# Design review: a minibinder for an OmpR/PhoB-type domain

The target is an OmpR/PhoB-type domain-containing protein.

Target sequence: MEVTRQDEVLRLGQLEIRTGDGLVLAAGRALTLSVREFQLLCALVRREGGIVARHDLYRTVWGGELRDGDRSIDVYVHKLRVKLDTALPGWHHIHTHVGFGYRFNPEPQSTSHPFHTKETATQQDPGTTPGV

Starting binder: QLELFELSEEEQEELNQLSLEELKAYYRRLMALLREAERSGDREEQERYWEYFYRFLDVAFRRAARAAGNSNYQEYYYLNDEDDDIFESFFFRQ

Predicted structure:
Amino acid sequence: MEVTRQDEVLRLGQLEIRTGDGLVLAAGRALTLSVREFQLLCALVRREGGIVARHDLYRTVWGGELRDGDRSIDVYVHKLRVKLDTALPGWHHIHTHVGFGYRFNPEPQSTSHPFHTKETATQQDPGTTPGV
Amino acid sequence: QLELFELSEEEQEELNQLSLEELKAYYRRLMALLREAERSGDREEQERYWEYFYRFLDVAFRRAARAAGNSNYQEYYYLNDEDDDIFESFFFRQ
Repeated sequence: MEVTRQDEVLRLGQLEIRTGDGLVLAAGRALTLSVREFQLLCALVRREGGIVARHDLYRTVWGGELRDGDRSIDVYVHKLRVKLDTALPGWHHIHTHVGFGYRFNPEPQSTSHPFHTKETATQQDPGTTPGV
Repeated sequence: QLELFELSEEEQEELNQLSLEELKAYYRRLMALLREAERSGDREEQERYWEYFYRFLDVAFRRAARAAGNSNYQEYYYLNDEDDDIFESFFFRQ
């Protein structure tokens, strides 16, 4: 699905994602991602800043239904987040919208209030899973 | 055993000192609190417990990397994709 357009290079902030090669560059340096971490990143990026529900991310990357109590998606999101934010200090890339899902959008890290930036779901988004 | 609500800005240091059994107990208690916050619809509690969950994951991955003899934290993340059961068996087996 995420490769149907064969987007070869995506540039998002200081990230460069070569979807056809499975390669990610952070400020020109190759970032080591596992296969699932790369697939997760692509699934998030293709939503162009939209929130992706946990069930949808799981289905896209793992190919099945997310079971109650399964934290695999949340573990992989954290692994990916740590790698991205460590490689590009001063930026936040993956945003947690509790009850709704995850969103990819590279944003400069505010030195004063990380959660004060208000990119959370203050605008209603009833089309996404609201945290069942 | 440590109480979730007694951990403050020093939570990371306290988590780093826990035994693996204590860390598993901390995780189970945290998940129970998160489930209850989800049932009640309390968004502020959900956000608080999600933040604790992410701090726990950072500790858990560093502990798993050390136990596997890997001093390179990022390299452990890469190698662990095909063997994610290492993390689960380390923290969630019996």

Every structure and binding effect described here is computed, not measured.

## 1. Y54->W + F61->D

In the binder's third helix, Y54 packs against target H78 and T96 and hydrogen-bonds to T96 and Y102, while F61 covers target V75 and K79. If both changes are made, predicted binding is poorer. No reliable pose emerges. Losing a hydroxyl and placing charge against valine could each be responsible.

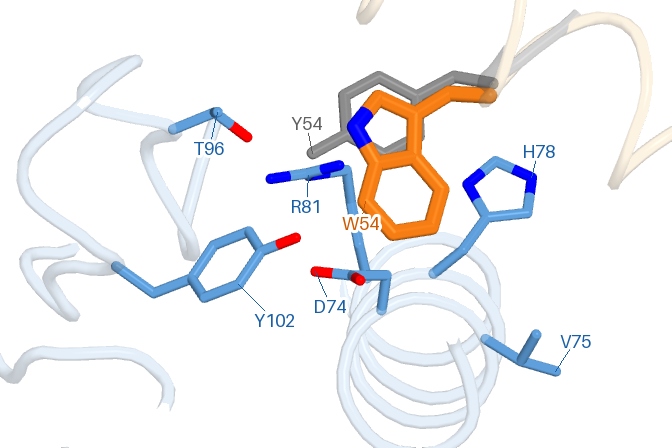
Y54->W on the earlier pose near target H78, T96 and Y102, with the old side chain gray, the new one orange and target residues blue. Throughout, dashed lines are the polar contacts of just the one model drawn; some don't hold up in repeat predictions, and the text doesn't count them.

## 2. Y54->G + D84->T

This step pairs Y54 with fourth-helix D84, which hydrogen-bonds to target Y76 and forms a salt bridge with K79. The predicted binding verdict: worsened. The binder's placement becomes uncertain. Glycine removes the ring and may loosen the helix, but the two effects are not separated here.

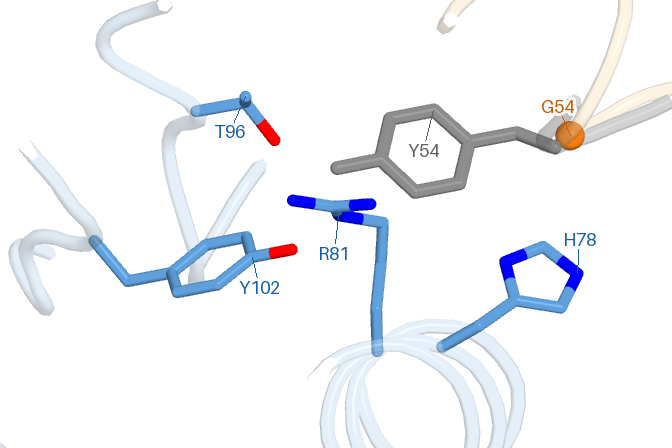
Y54->G on the earlier pose near target H78, T96 and Y102.

## 3. M31->R

Binder M31, in the second helix, rests against target R71. The model suggests M31->R probably impairs binding. It finds no dependable pose, perhaps because two arginines repel in this arrangement.

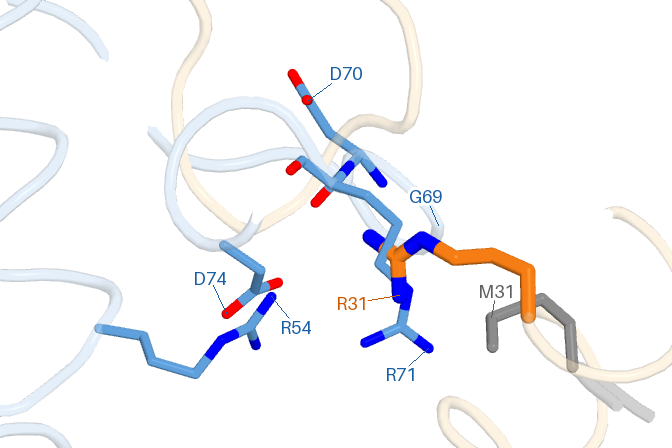
M31->R on the earlier pose near target D70, R71 and D74.

## 4. R35->P + L57->P

Second-helix R35 has no lasting target contact, while third-helix L57 packs against target V75 and H78. With both prolines, binding is expected to be poorer. No convincing complex forms, and either proline could disrupt its helix.

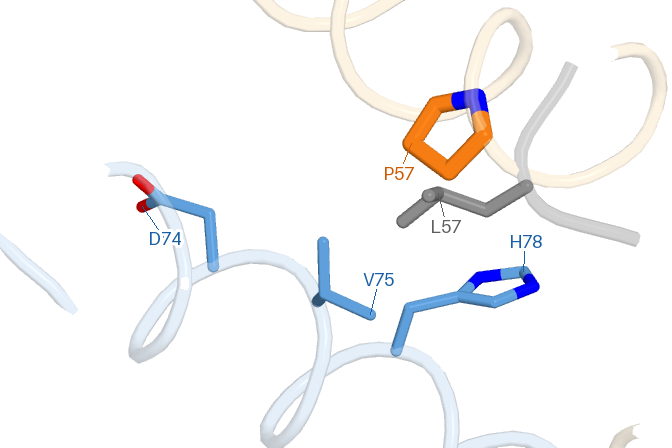
L57->P beside target D74, V75 and H78.

## 5. D84->T

Binder D84, the partner of target Y76 and K79, now changes alone. The predicted verdict: greatly improved. This becomes the reference.

T84 packs against target Y76 and hydrogen-bonds to K79. The binder shifts, gaining hydrogen bonds from its L79 backbone to target K79 and from E88 to target S72, while its F92 meets target R71. A small neutral side chain may allow a closer fit that outweighs the salt bridge. In hindsight, Y54->G is the likely culprit in step 2.

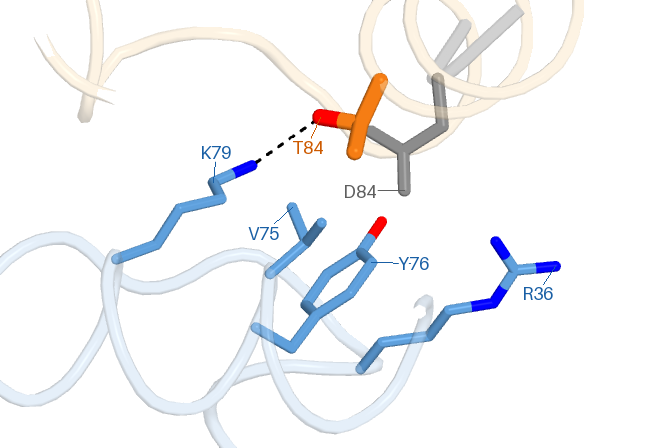
D84->T beside target R36, Y76 and K79.

## 6. L57->M

Binder L57 lies against target V75 and H78. L57->M probably weakens binding, according to the prediction. M57 keeps only V75, although the shifted pose also brings binder E88 against that valine. Leucine's branched shape may fill the site better.

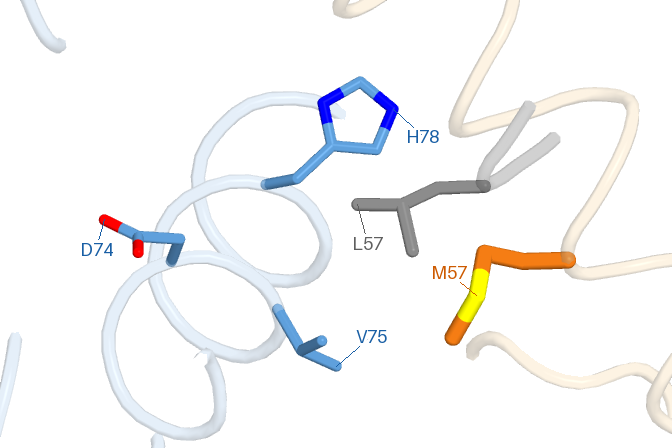
L57->M beside target V75 and H78.

## 7. F61->M

Binder F61 covers target V75 and K79. If it becomes methionine, modelled binding is better, and the change is kept. M61 holds both contacts in an adjusted pose. A flexible nonpolar chain may fit more easily than a rigid ring, though the contacts alone do not explain the gain.

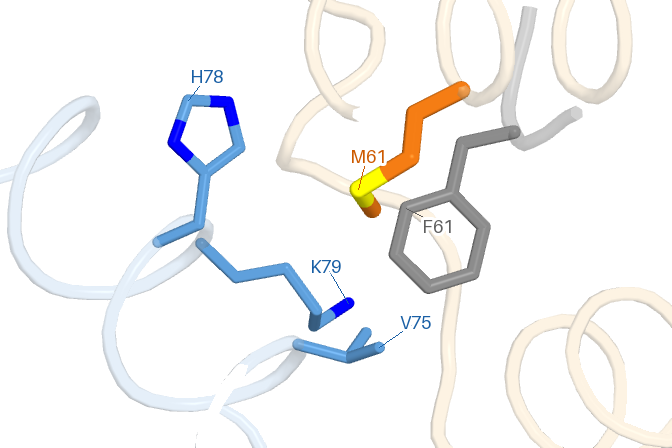
F61->M beside target V75, H78 and K79.

## 8. E47->S

Third-helix E47 leans on V98 in a target loop. The predicted verdict: steady, so the reference stands. S47 only grazes V98, and binder Y77 gains a backbone hydrogen bond to target K83. The glutamate's packing appears dispensable.

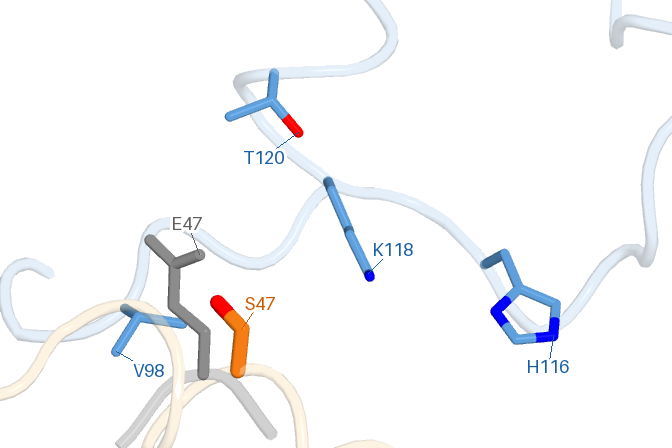
E47->S near target V98 and H116.

## 9. R48->L

Neighbouring binder R48 makes no persistent target contact. R48->L probably makes no difference to predicted binding and is not kept. L48 also stays clear of the target, which likely explains the tolerance. The backbone bond from binder Y77 to target K83 appears again.

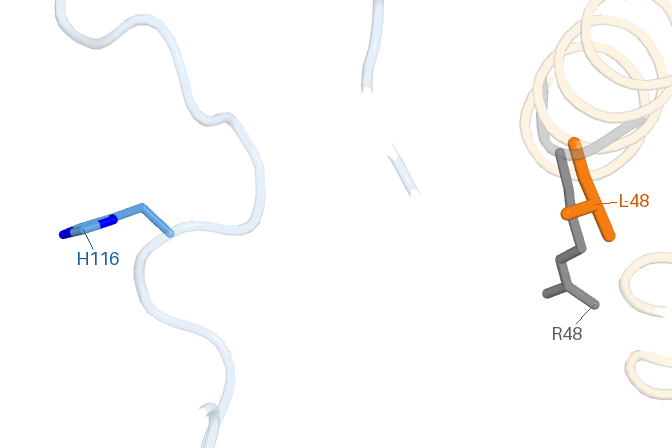
R48->L near target H116.

## 10. M31->R + E88->I

Binder M31 touches target R71, and fourth-helix E88 packs against and hydrogen-bonds to target S72. With both changes, binding is predicted to be better, and the pair joins the reference.

R31 has no regular contact, while I88 packs against target S72, V75 and Y76. In the shifted pose, binder Y27 hydrogen-bonds to target R71. Binder D81 gains a backbone bond to target Y76 but approaches the like-charged E37. Isoleucine plausibly suits this largely nonpolar patch, and M31->R alone was unfavorable earlier, but E88->I is never tested by itself.

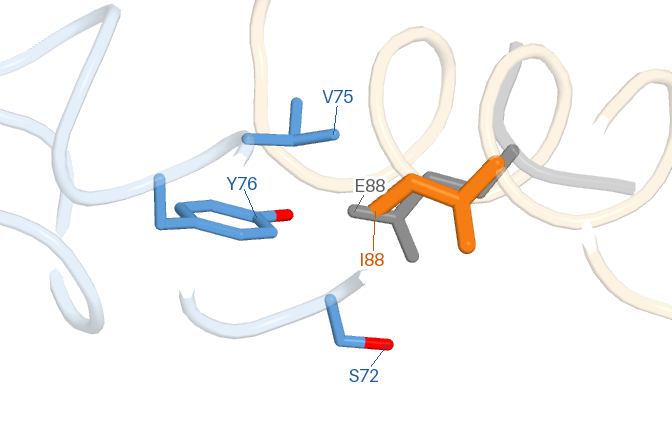
E88->I beside target S72, V75 and Y76.

## 11. Y77->A + R93->N

Binder loop residue Y77 packs against target K79, V82 and K83, and R93, near the binder's end, forms a salt bridge with target D70. The predicted verdict: much worsened. No trustworthy pose remains. Losing either the broad ring or the charge pair could account for this.

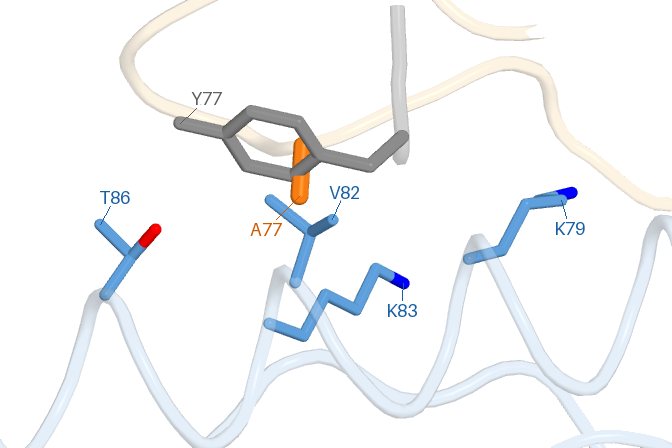
Y77->A beside target K79, V82 and K83.

## 12. W50->D

Third-helix W50 lies against target D74 and V98. W50->D is predicted to impair binding severely. The model cannot place the binder with confidence. Aspartate gives up a large packing surface and probably puts negative charge beside D74.

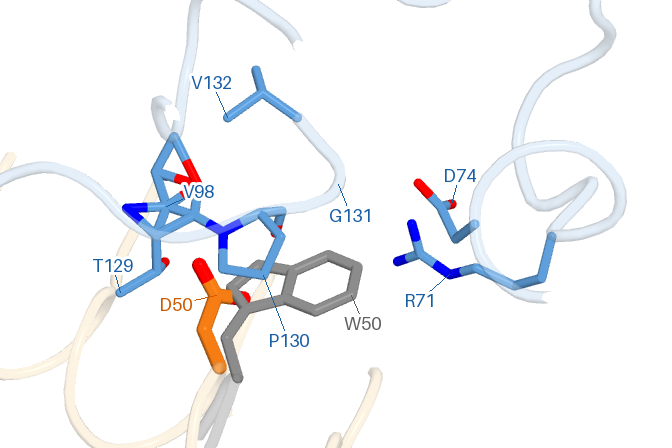
W50->D on the earlier pose near target R71, D74 and V98.

## 13. E51->R

Binder E51, next along the helix, only brushes target T122. If it becomes arginine, binding is expected to be far poorer. The pose is unresolved, which so faint a contact does not explain. Reversing the charge might disturb the binder itself.

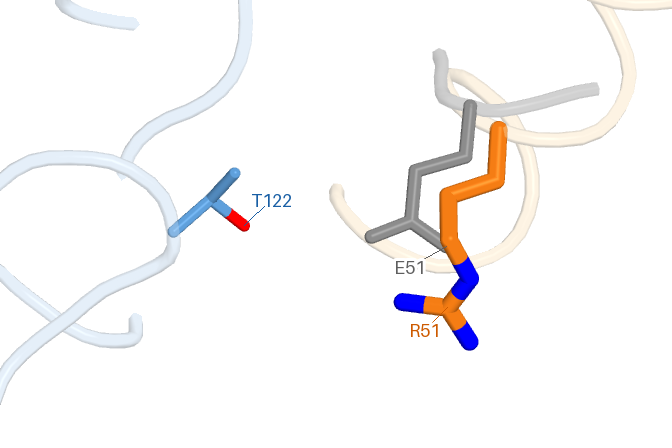
E51->R on the earlier pose near target T122.

## 14. Y78->I

Binder loop residue Y78 rests on target K83. The predicted verdict: sharply worsened. I78 scarcely reaches target K79 and K83, and the pose moves, though this relieves the like-charge approach of binder D81 to target E37. A flat ring may support the lysine's hydrocarbon chain better than a short, branched group.

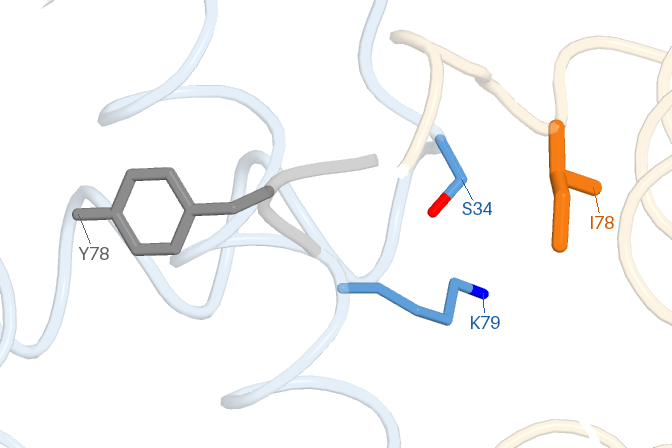
Y78->I near target S34 and K79, with the old binder laid onto the new pose.

## 15. D81->L

Fourth-helix D81 hydrogen-bonds to target S34, Y76 and the R36 backbone, packs against R36 and Y76, and sits near E37. D81->L probably causes a large loss in predicted binding. No credible pose results. Leucine cannot make side-chain hydrogen bonds, which seem to matter more than repulsion from E37.

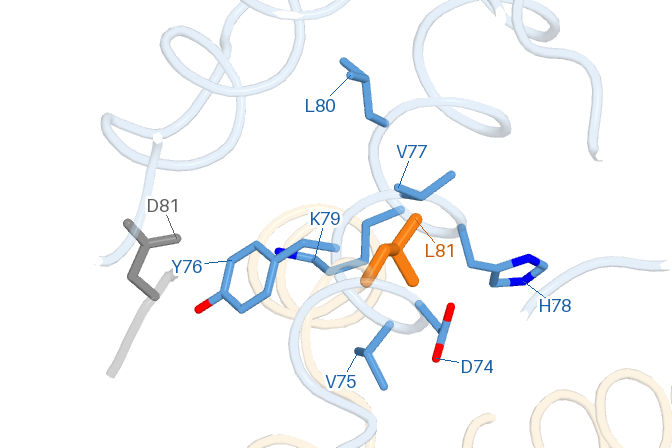
D81->L on the earlier pose near target V75, Y76 and K79.

## 16. S8->E

S8, in a loop near the binder's start, has no stable target contact. If it becomes glutamate, modelled binding is far poorer. The placement is unreliable, and the contacts offer no explanation. Serine may help cap the following helix.

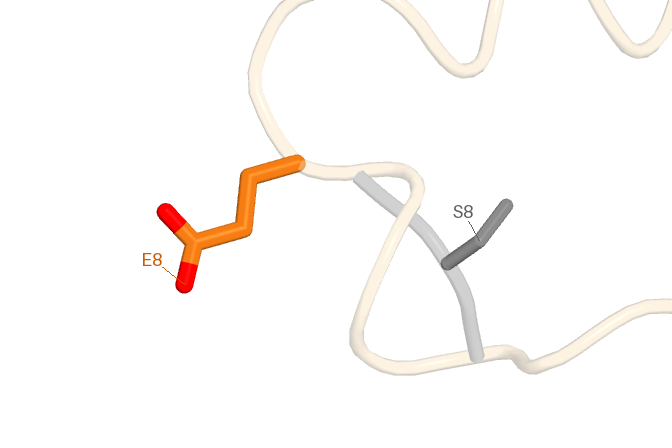
S8->E on the earlier pose, with no target residue close enough to draw.

## 17. Y49->L

Third-helix Y49 has no sustained contact with the target. The predicted verdict: much worsened. The complex has no well-defined pose. Target contacts do not account for this, but the ring may support the binder's own fold.

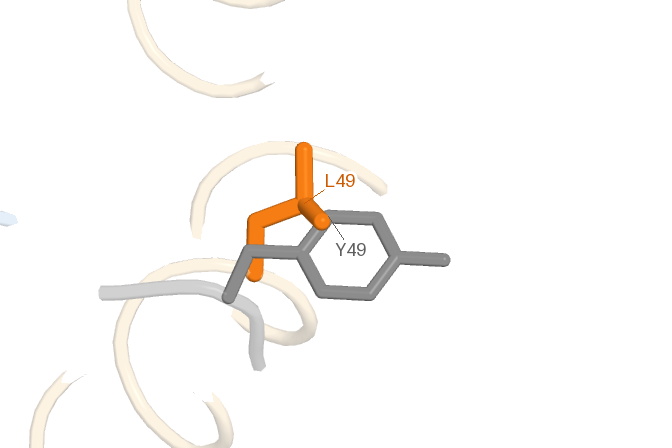
Y49->L on the earlier pose, with no target residue close enough to draw.

## What the predictions favor

The best design is the reference from step 10, carrying M31->R + F61->M + D84->T + E88->I. Its interface is confidently modelled, and its predicted binding is far better than the starting binder's.

Final binder: QLELFELSEEEQEELNQLSLEELKAYYRRLRALLREAERSGDREEQERYWEYFYRFLDVAMRRAARAAGNSNYQEYYYLNDEDTDIFISFFFRQ

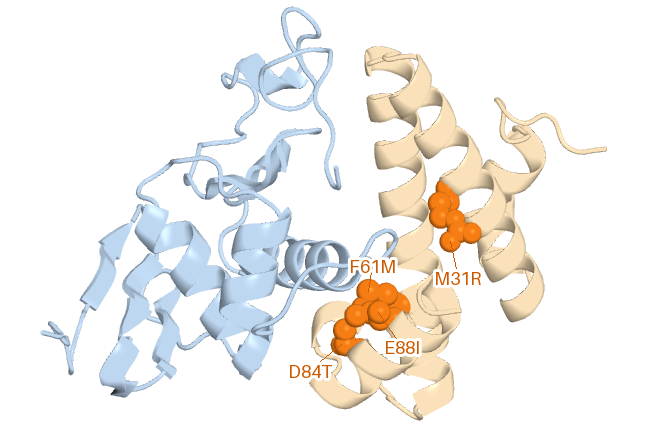
The final complex, with the target pale blue, the binder pale orange and changed side chains as orange spheres.

The predictions favor nonpolar coverage of the target helix running from R71 to K83. Target V75 is central, met by binder M61, F87, I88 and F92, while binder Y54 and L57 pack against target H78. Leucine is preferred to methionine at binder position 57, methionine to phenylalanine at 61, and threonine to aspartate at 84, facing target Y76 and K79. Large rings appear useful at binder W50, against target D74 and V98, and Y78, against target K83, and probably at Y54 and Y77.

Polar contacts surround this packing. Binder D81 appears to need its hydrogen-bonding side chain for target S34, R36 and Y76. The final model also pairs binder D85 with target R36 and binder R93 with target D70, though neither is tested alone.

The predictions argue against trimming interface rings, putting proline in helices, or placing acid beside target D74. Binder positions 47 and 48 tolerate the changes tried, but S8, Y49 and E51 warn that a residue with little or no target contact is not necessarily free to change.